# Fitting a nanobody to a Chloroflexota cupin

The target was a cupin type-2 domain-containing protein from Chloroflexota, possibly one domain of a longer chain. The site combined short strands with loops, mixing hydrophobic, polar and charged side chains.

Target sequence: MPIIKKTDILNDDSSGNIIKSLARGELGATNLTVSEITVPPGNAVNVHIHPGHEECMIILNGKFKSLMGDKTEMVESGDIIIAPDGVPHGLENISNNNATFIAIFPTIDVQREWV

Starting nanobody: QVQLQESGGGLVQAGGSLRLSCAASGSNVEDHYIGWYRQAPGKEREFVAGILRSSRISYADSVKGRFTISRDNAKNTVYLQMNSLKPEDTAVYYCAVYTAQRSSGSSSPPWLKIYWGQGTQVTVSS

Co-folded model of the target and the binder:
């Protein structure tokens, strides 16, 4: 029964964003992937689709310009976004500071295709 | 400049079928994510179906099992086959081509441009 200590969480900053793997198959999950993503000012999670599953995003800190399908909307800390299967979505950090959200996927086999 | 022209809308009785076409010019349909959206009177535009560059396909729950999206690269056209139509499917249907310039590393964020057709009316009578 895995407990993941905060000191054991590894950062991946190879994409220009900082991605912390909180839950994944490699860490003992069977039906979940959870990441914390920090987006520097002026950076974005580029528009993409998750074929075959949804994504839930919980905004922890900062503000984002959110694309969901054809609709753009401003989101801030405490807001929750549910991107359905097949719907294009992305987040752009419009603040002057790092902005952070939690991404939750109902699978250990995350599918992603960039637009 | 990408241009999109929808066709195939019309009036149909509930339970009937229509096939919508989205003919593209100025870009190849196989190089982009292409989506069908619809807008009913007094409602916001909503996602219906999409086909990815990889040819993977997604549908809104409300149309799954009834609608089929497909792509003909030789004709540069995307189709939406709509079967078992319901009055709730009454809307203007739009095709959309998503275009984006991808950046690698810590480059500036990509910019997105969505090209829309003019729409085609689908009316389903009860």
């Amino acid at each position: 029964m895995p407990i993941i200590k905060k000191t054991d969480i590894l950062n991946d900053d190879s994409s220009g964003n900082i991605i912390k793997s909180l839950a994944r198959g490699e860490l003992g999950a069977t039906n979940l992937t959870v990441s914390e993503i920090t987006v520097p000012p002026g950076n974005a999670v580029n528009v993409h689709i998750h074929p075959g599953h949804e994504e839930c995003m919980i905004i922890l800190n900062g503000k984002f310009k959110s694309l969901m399908g054809d609709k753009t909307e401003m989101v801030e800390s405490g807001d929750i976004i549910i991107a359905p299967d097949g719907v294009p979505h992305g987040l752009e950090n419009i603040s002057n500071n790092n902005a952070t959200f939690i991404a939750i996927f109902p699978t250990i086999d995350v599918q992603r295709e960039w637009v | 400049q990408v241009q999109l022209q929808e066709s195939g809308g019309g009036l149909v009785q509930a339970g009937g079928s229509l096939r919508l076409s989205c003919a593209a010019s100025g870009s190849n349909v196989e190089d982009h994510y292409i989506g069908w959206y619809r807008q009913a009177p007094g409602k916001e535009r909503e996602f219906v179906a999409g086909i990815l560059r990889s040819s993977r396909i997604s549908y809104a729950d409300s149309v799954k099992g009834r609608f089929t999206i497909s792509r003909d690269n030789a004709k540069n056209t995307v189709y939406l086959q709509m079967n078992s139509l319901k009055p709730e499917d009454t809307a203007v249907y739009y095709c959309a081509v998503y275009t984006a310039q991808r950046s690698s590393g810590s480059s500036s964020p990509p910019w997105l441009k969505i090209y829309w057709g003019q729409g085609t009316q689908v009316t389903v009578s009860s």

All structures and outcomes here were computed, and no affinity was measured. Numbering runs sequentially along each chain, without an antibody scheme. Mutations were made in the binder, and each variant was compared with the best design so far, initially the starting nanobody, which had no reliable pose on the target.

## Arg56 to Lys

The first variant changed Arg56 to Lys in CDR2, where no contacts could yet be assigned. The mutation was predicted to be tolerated, with no clear gain. Exchanging one positive side chain for another left the pose unresolved, and the arginine stayed.

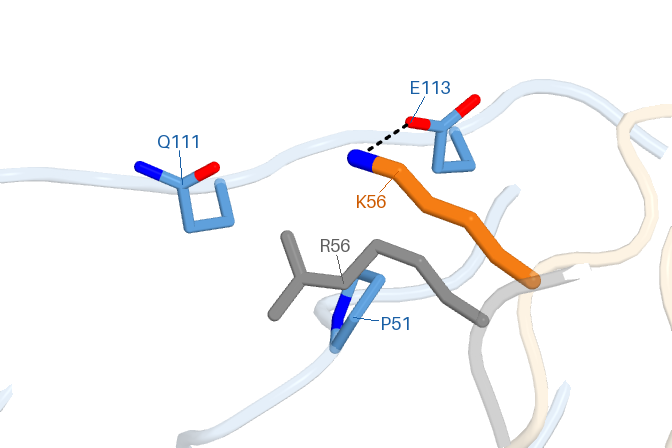
Arg56 to Lys near target Pro51, Gln111 and Glu113, with the old side chain gray, the new one orange and target residues blue. Dashes in these pictures mark polar contacts in a single prediction; some don't hold up in repeat predictions, and the text doesn't count them.

## Tyr98 to Asn

In CDR3, Tyr98, also without known partners, became Asn. Predicted affinity decreased. The aromatic ring had given way to a small amide, but no dependable pose showed why that mattered.

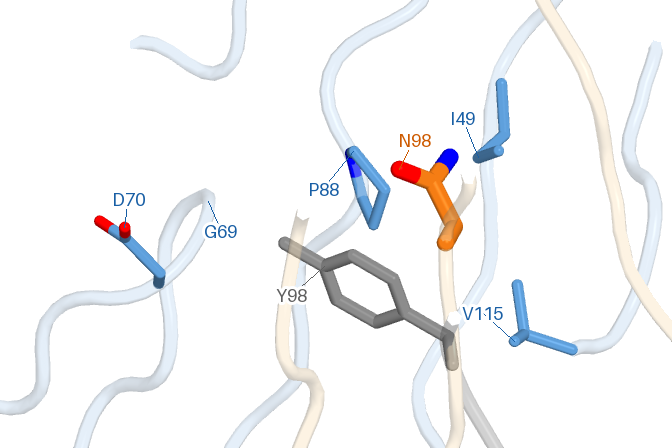
Tyr98 to Asn, with target Ile49, Pro88 and Val115.

## Ser58 to Asp

Changing Ser58 to Asp put a negative charge in CDR2. This variant came out behind in the prediction, and its placement remained uncertain.

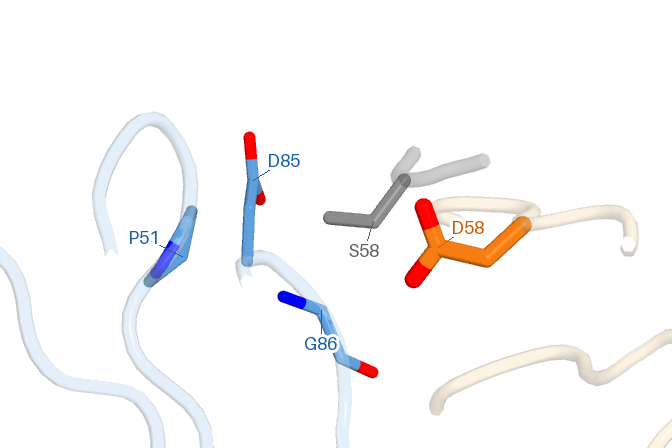
Ser58 to Asp, with target Pro51, Asp85 and Gly86.

## Ser58 to Asp and Pro110 to Ala

Ser58 to Asp was next paired with Pro110 to Ala in CDR3. The pair was predicted to be damaging and did not settle on the target. Since the aspartate had already fared poorly alone, little could be learned about the alanine.

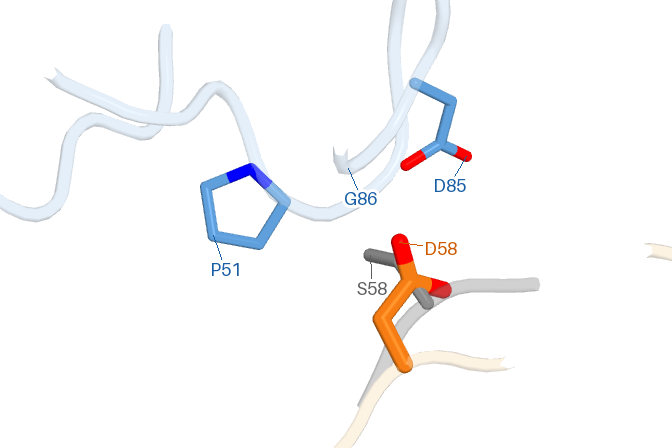
Ser58 to Asp in the double mutant, with target Pro51, Asp85 and Gly86.

## Tyr98 to Phe

Tyr98 to Phe kept the ring and removed its hydroxyl. The result was a poorer predicted binder, again without a trustworthy pose. A ring alone was apparently not enough.

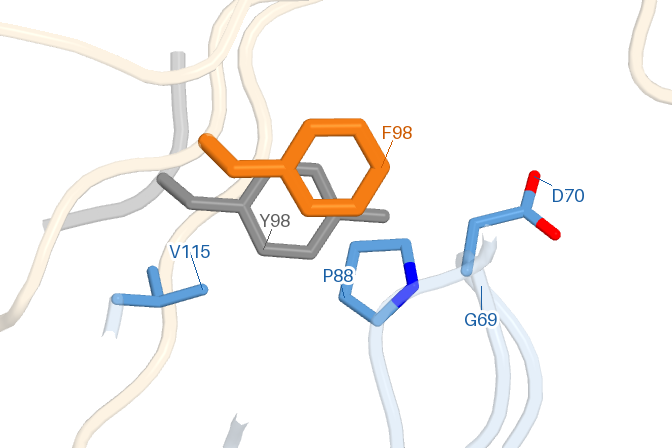
Tyr98 to Phe, with target Gly69, Asp70, Pro88 and Val115.

## Tyr98 to Lys

Tyr98 to Lys substituted a flexible, positive chain. It was expected to be a weaker binder, and no contacts could be established.

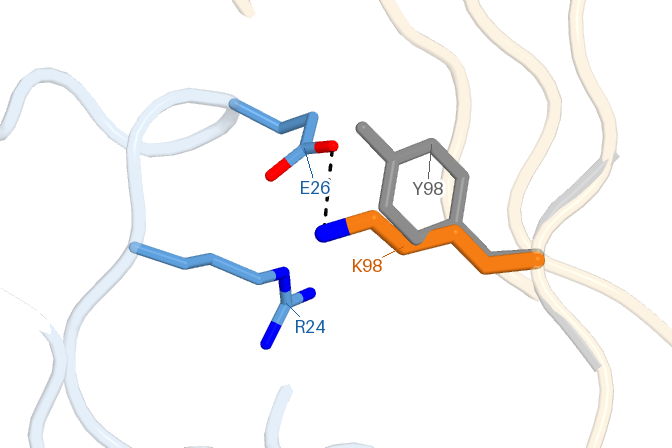
Tyr98 to Lys, with the old binder laid onto the new pose and target Arg24 and Glu26 drawn.

## Tyr98 to Trp

Tyr98 to Trp enlarged the aromatic surface. Predicted affinity fell, with the pose still unsettled. Taken together, these substitutions suggested that the position needed both tyrosine's shape and its hydroxyl.

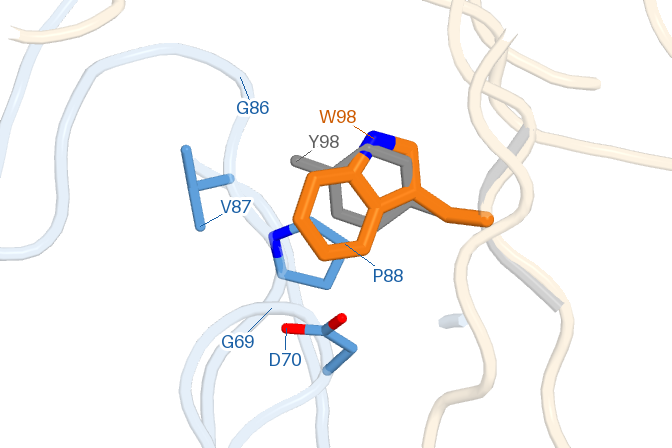
Tyr98 to Trp, with the old binder laid onto the new pose and target Gly69, Asp70 and Pro88 drawn.

## Leu52 to Tyr

Leu52 of CDR2, whose partners were unknown, became the bulkier Tyr. The prediction put this variant behind and offered no firm structure to explain it.

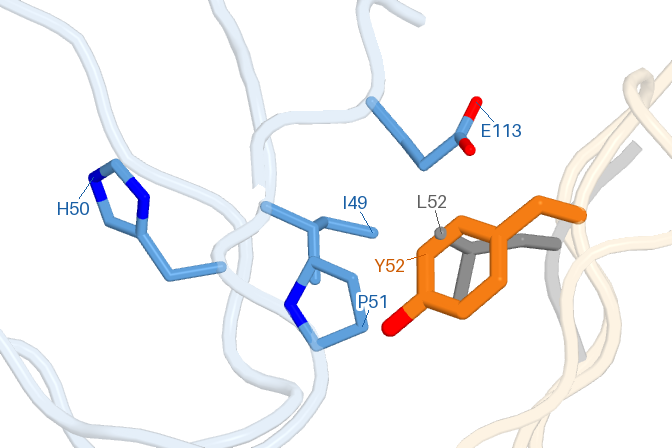
Leu52 to Tyr, with target Ile49, His50, Pro51 and Glu113.

## Arg56 to Val and Ser58 to Tyr

Arg56 to Val removed a charge from CDR2, while Ser58 to Tyr added a ring. Together they were predicted to be damaging. No reliable pose emerged, and their effects could not be separated.

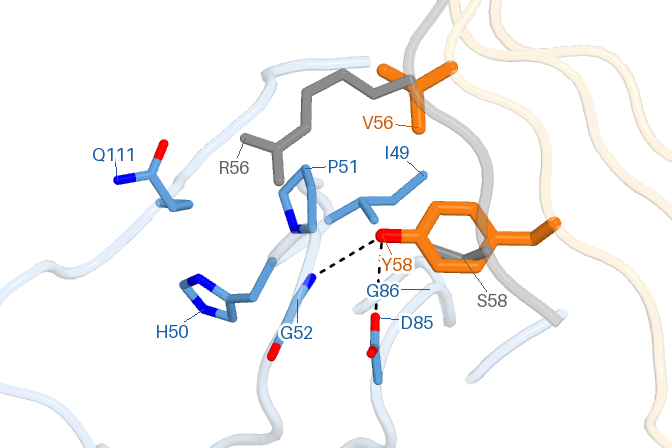
Arg56 to Val and Ser58 to Tyr, with target Pro51, Asp85 and Gly86.

## Arg53 to Pro

Arg53 to Pro removed another CDR2 charge and constrained the backbone. The variant was a poorer predicted binder. Without a settled pose, either effect could have been responsible.

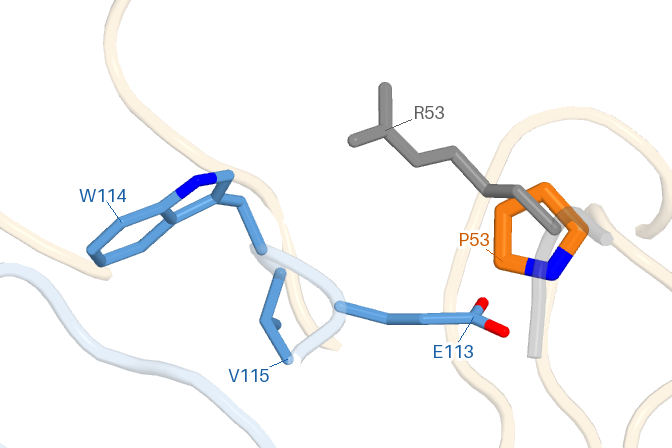
Arg53 to Pro, with target Glu113, Trp114 and Val115.

## Tyr98 to Phe and Pro109 to Gln

Tyr98 to Phe returned alongside Pro109 to Gln in CDR3. Predicted affinity decreased, as it had with the phenylalanine alone, and the placement stayed doubtful.

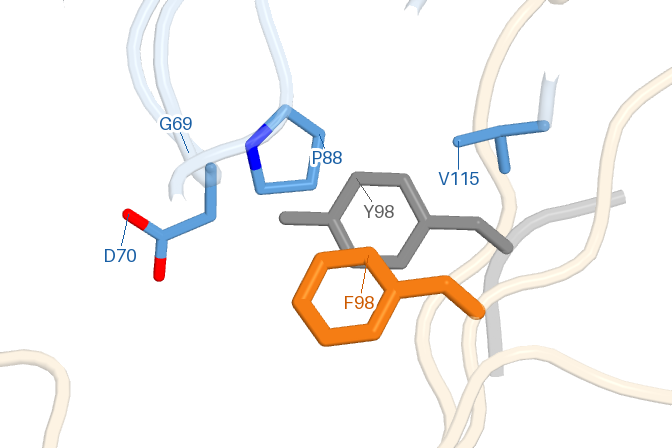
Tyr98 to Phe in the double mutant, with target Gly69, Asp70, Pro88 and Val115.

## Leu52 to Asn and Pro109 to Ala

Leu52 to Asn was combined with Pro109 to Ala, neither old residue having assignable contacts. The pair was predicted to be advantageous, and both mutations were carried forward.

The binder now took up a defined pose. Its Asn52 lay against target Ile49 and hydrogen-bonded to Glu113, while Ala109 made no lasting contact. A compact amide plausibly suited this partly acidic spot better than leucine or the bulky tyrosine. Losing the proline might also have relaxed CDR3, so neither mutation could take sole credit.

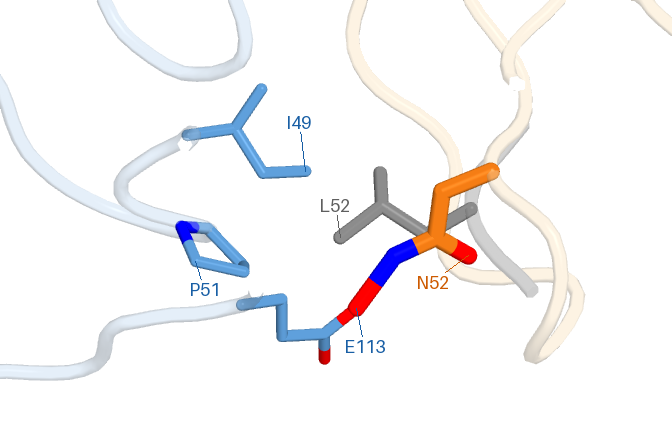
Leu52 to Asn in the double mutant, with target Ile49, Pro51 and Glu113.

## Arg56 to Ile and Ser58 to Asn

This variant changed Arg56 to Ile and Ser58 to Asn. The arginine had rested against target Pro51 and Glu113, and the serine had touched Gly86 and hydrogen-bonded to Asp85.

It was expected to be a weaker binder, and the pose became unreliable again. Removing a positive charge beside Glu113 or crowding the serine's place could each have contributed. A close fit against Asp85 might also explain the earlier results with Asp and Tyr at position 58.

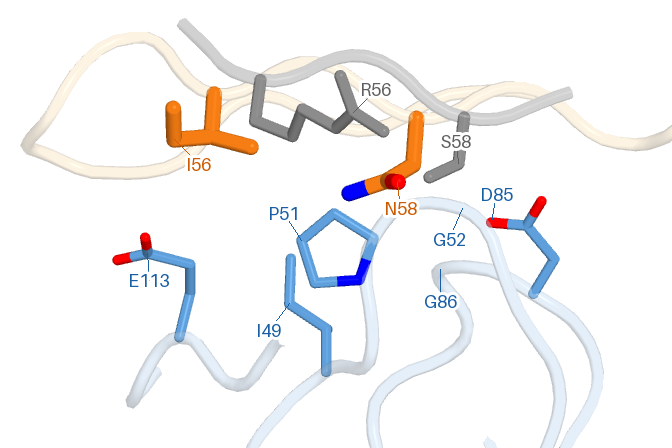
Arg56 to Ile and Ser58 to Asn, with target Pro51, Asp85, Gly86 and Glu113.

## Ile114 to Glu

The binder's Ile114, in CDR3 and in contact with target Asp70, became Glu. Predicted affinity decreased sharply, and no dependable pose survived. Repulsion between the new carboxylate and Asp70 was a likely cause.

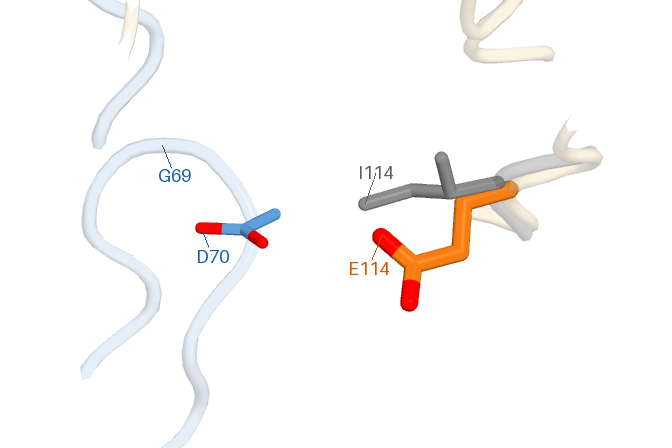
Ile114 to Glu, with the variant laid onto the earlier design's pose and target Gly69 and Asp70 drawn.

## Pro110 to Thr

Pro110, which had no persistent contact with the target, was changed to Thr. The variant came out far ahead in the prediction and became the best design so far.

Thr110 itself only grazed target Asn46, but the interface shifted around it. Binder Glu44 gained a salt bridge to target Lys71, Trp111 reached target Ser66, and Leu112 moved off target Leu67 and gained Val115. Binder Arg53 lost its hydrogen bond to the backbone of target Trp114.

Replacing proline frees the backbone and supplies an NH group, which may have let CDR3 seat itself better. The earlier alanine had been tested only with Asp58 and in a different background, so whether threonine specifically was needed remained open.

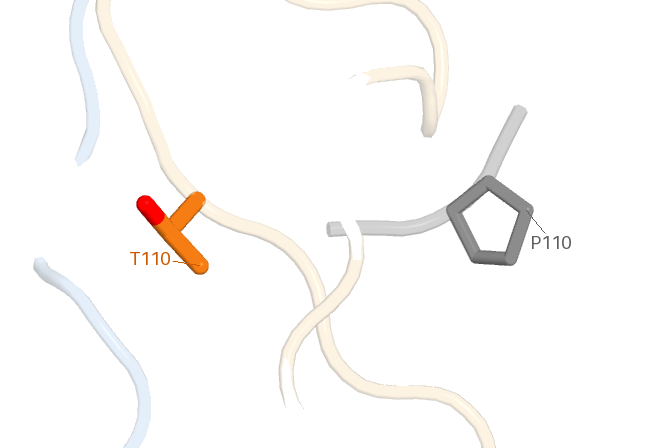
Pro110 to Thr, with the old binder laid onto the new pose and no target residue close enough to draw.

## Leu112 to Val

Leu112 of CDR3, lying against target Val47 and Val115, was shortened to Val. This was expected to be a stronger binder and was kept.

Val112 retained Val47 but no longer reached Val115, and binder Trp111 left target Ser66. These losses did not explain the gain, although a smaller, β-branched side chain may have fitted more comfortably.

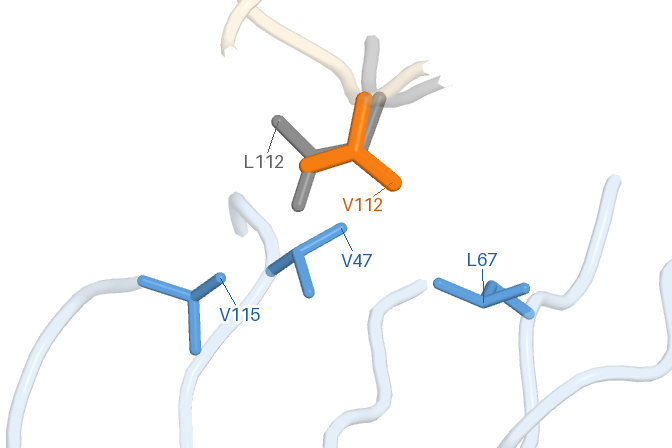
Leu112 to Val, with target Val47, Leu67 and Val115.

## Thr99 to Val and Ser103 to Leu

Thr99 to Val and Ser103 to Leu made CDR3 more hydrophobic. The threonine had no regular target partner, whereas the serine had hydrogen-bonded to target Glu92. Predicted affinity increased, and both mutations were retained.

Val99 stayed clear of the target, and Leu103 leaned on Glu92 in place of the hydrogen bond. Covering the glutamate's aliphatic stem may have been worth more than that bond, or the valine may have steadied the loop. Neither was tested alone.

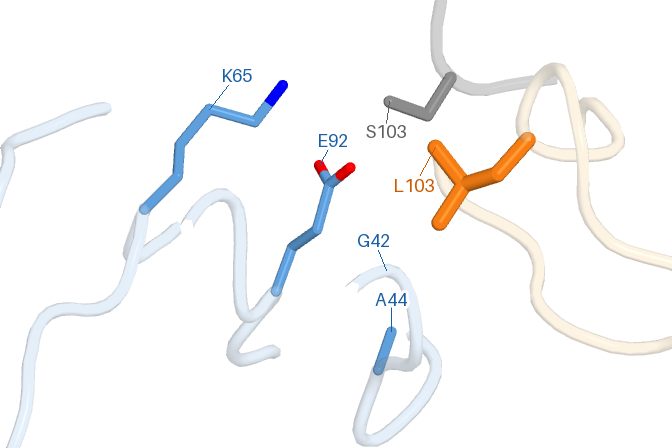
Ser103 to Leu in the double mutant, with target Gly42, Ala44, Lys65 and Glu92.

## Tyr33 to Phe

In CDR1, Tyr33 became Phe. The tyrosine had nestled against target Ile49, Pro88 and Val115 and hydrogen-bonded to the Gly86 backbone. Predicted affinity was essentially unchanged, and the tyrosine stayed.

Phe33 kept the hydrophobic contacts but lost the hydrogen bond. Binder Ser58 also lost its bond to target Asp85, and binder Tyr98 its contact with Val115. The ring therefore seemed to matter more here than the hydroxyl.

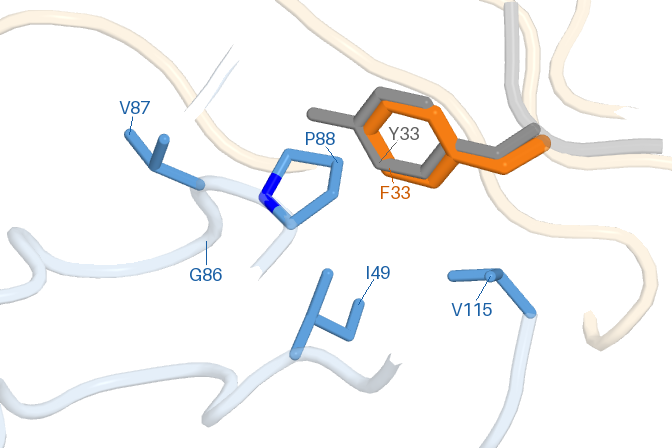
Tyr33 to Phe, with target Ile49, Gly86, Pro88 and Val115.

## What the target asked of a binder

The best design overall carried Asn52, Val99, Leu103, Ala109, Thr110 and Val112. It was a far better predicted binder than the start, with a confidently modelled interface.

Final nanobody: QVQLQESGGGLVQAGGSLRLSCAASGSNVEDHYIGWYRQAPGKEREFVAGINRSSRISYADSVKGRFTISRDNAKNTVYLQMNSLKPEDTAVYYCAVYVAQRLSGSSSATWVKIYWGQGTQVTVSS

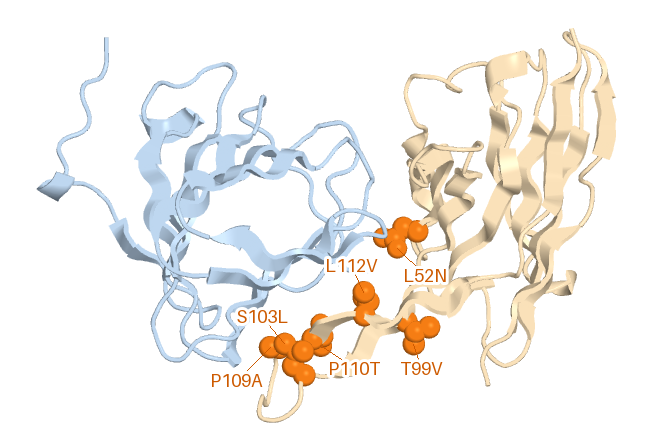
The final complex, with the target pale blue, the binder pale orange and side chains differing from the start as orange spheres.

The predictions favored aromatic rings over the target's hydrophobic patches. Binder Tyr33 and Tyr98 shared target Pro88 and Val115, and Tyr98 also hydrogen-bonded to the Gly69 backbone, which may explain the preference for tyrosine there. Trp111, never mutated, spread across target Val47, Lys65, Leu67 and Gly90 to Glu92, with the compact Val112 beside it.

The acidic edges suited hydrogen-bond donors and positive charges. Binder Asn52, Ser54 and Arg56 converged on target Glu113, Ser58 bonded to Asp85, and framework Arg45 formed a salt bridge with Asp70. Target Glu92 accommodated the hydrophobic Leu103. At binder position 110, threonine was strongly favored over proline and, in the final model, hydrogen-bonded to target Asn46 through both backbone and side chain.

The predictions argued against acidic residues at binder positions 58 and 114, which faced target aspartates. They also disfavored replacing Tyr98, a bulky ring at 52 and proline at 53, although those results, like that for Asp58, came from designs with no reliable pose.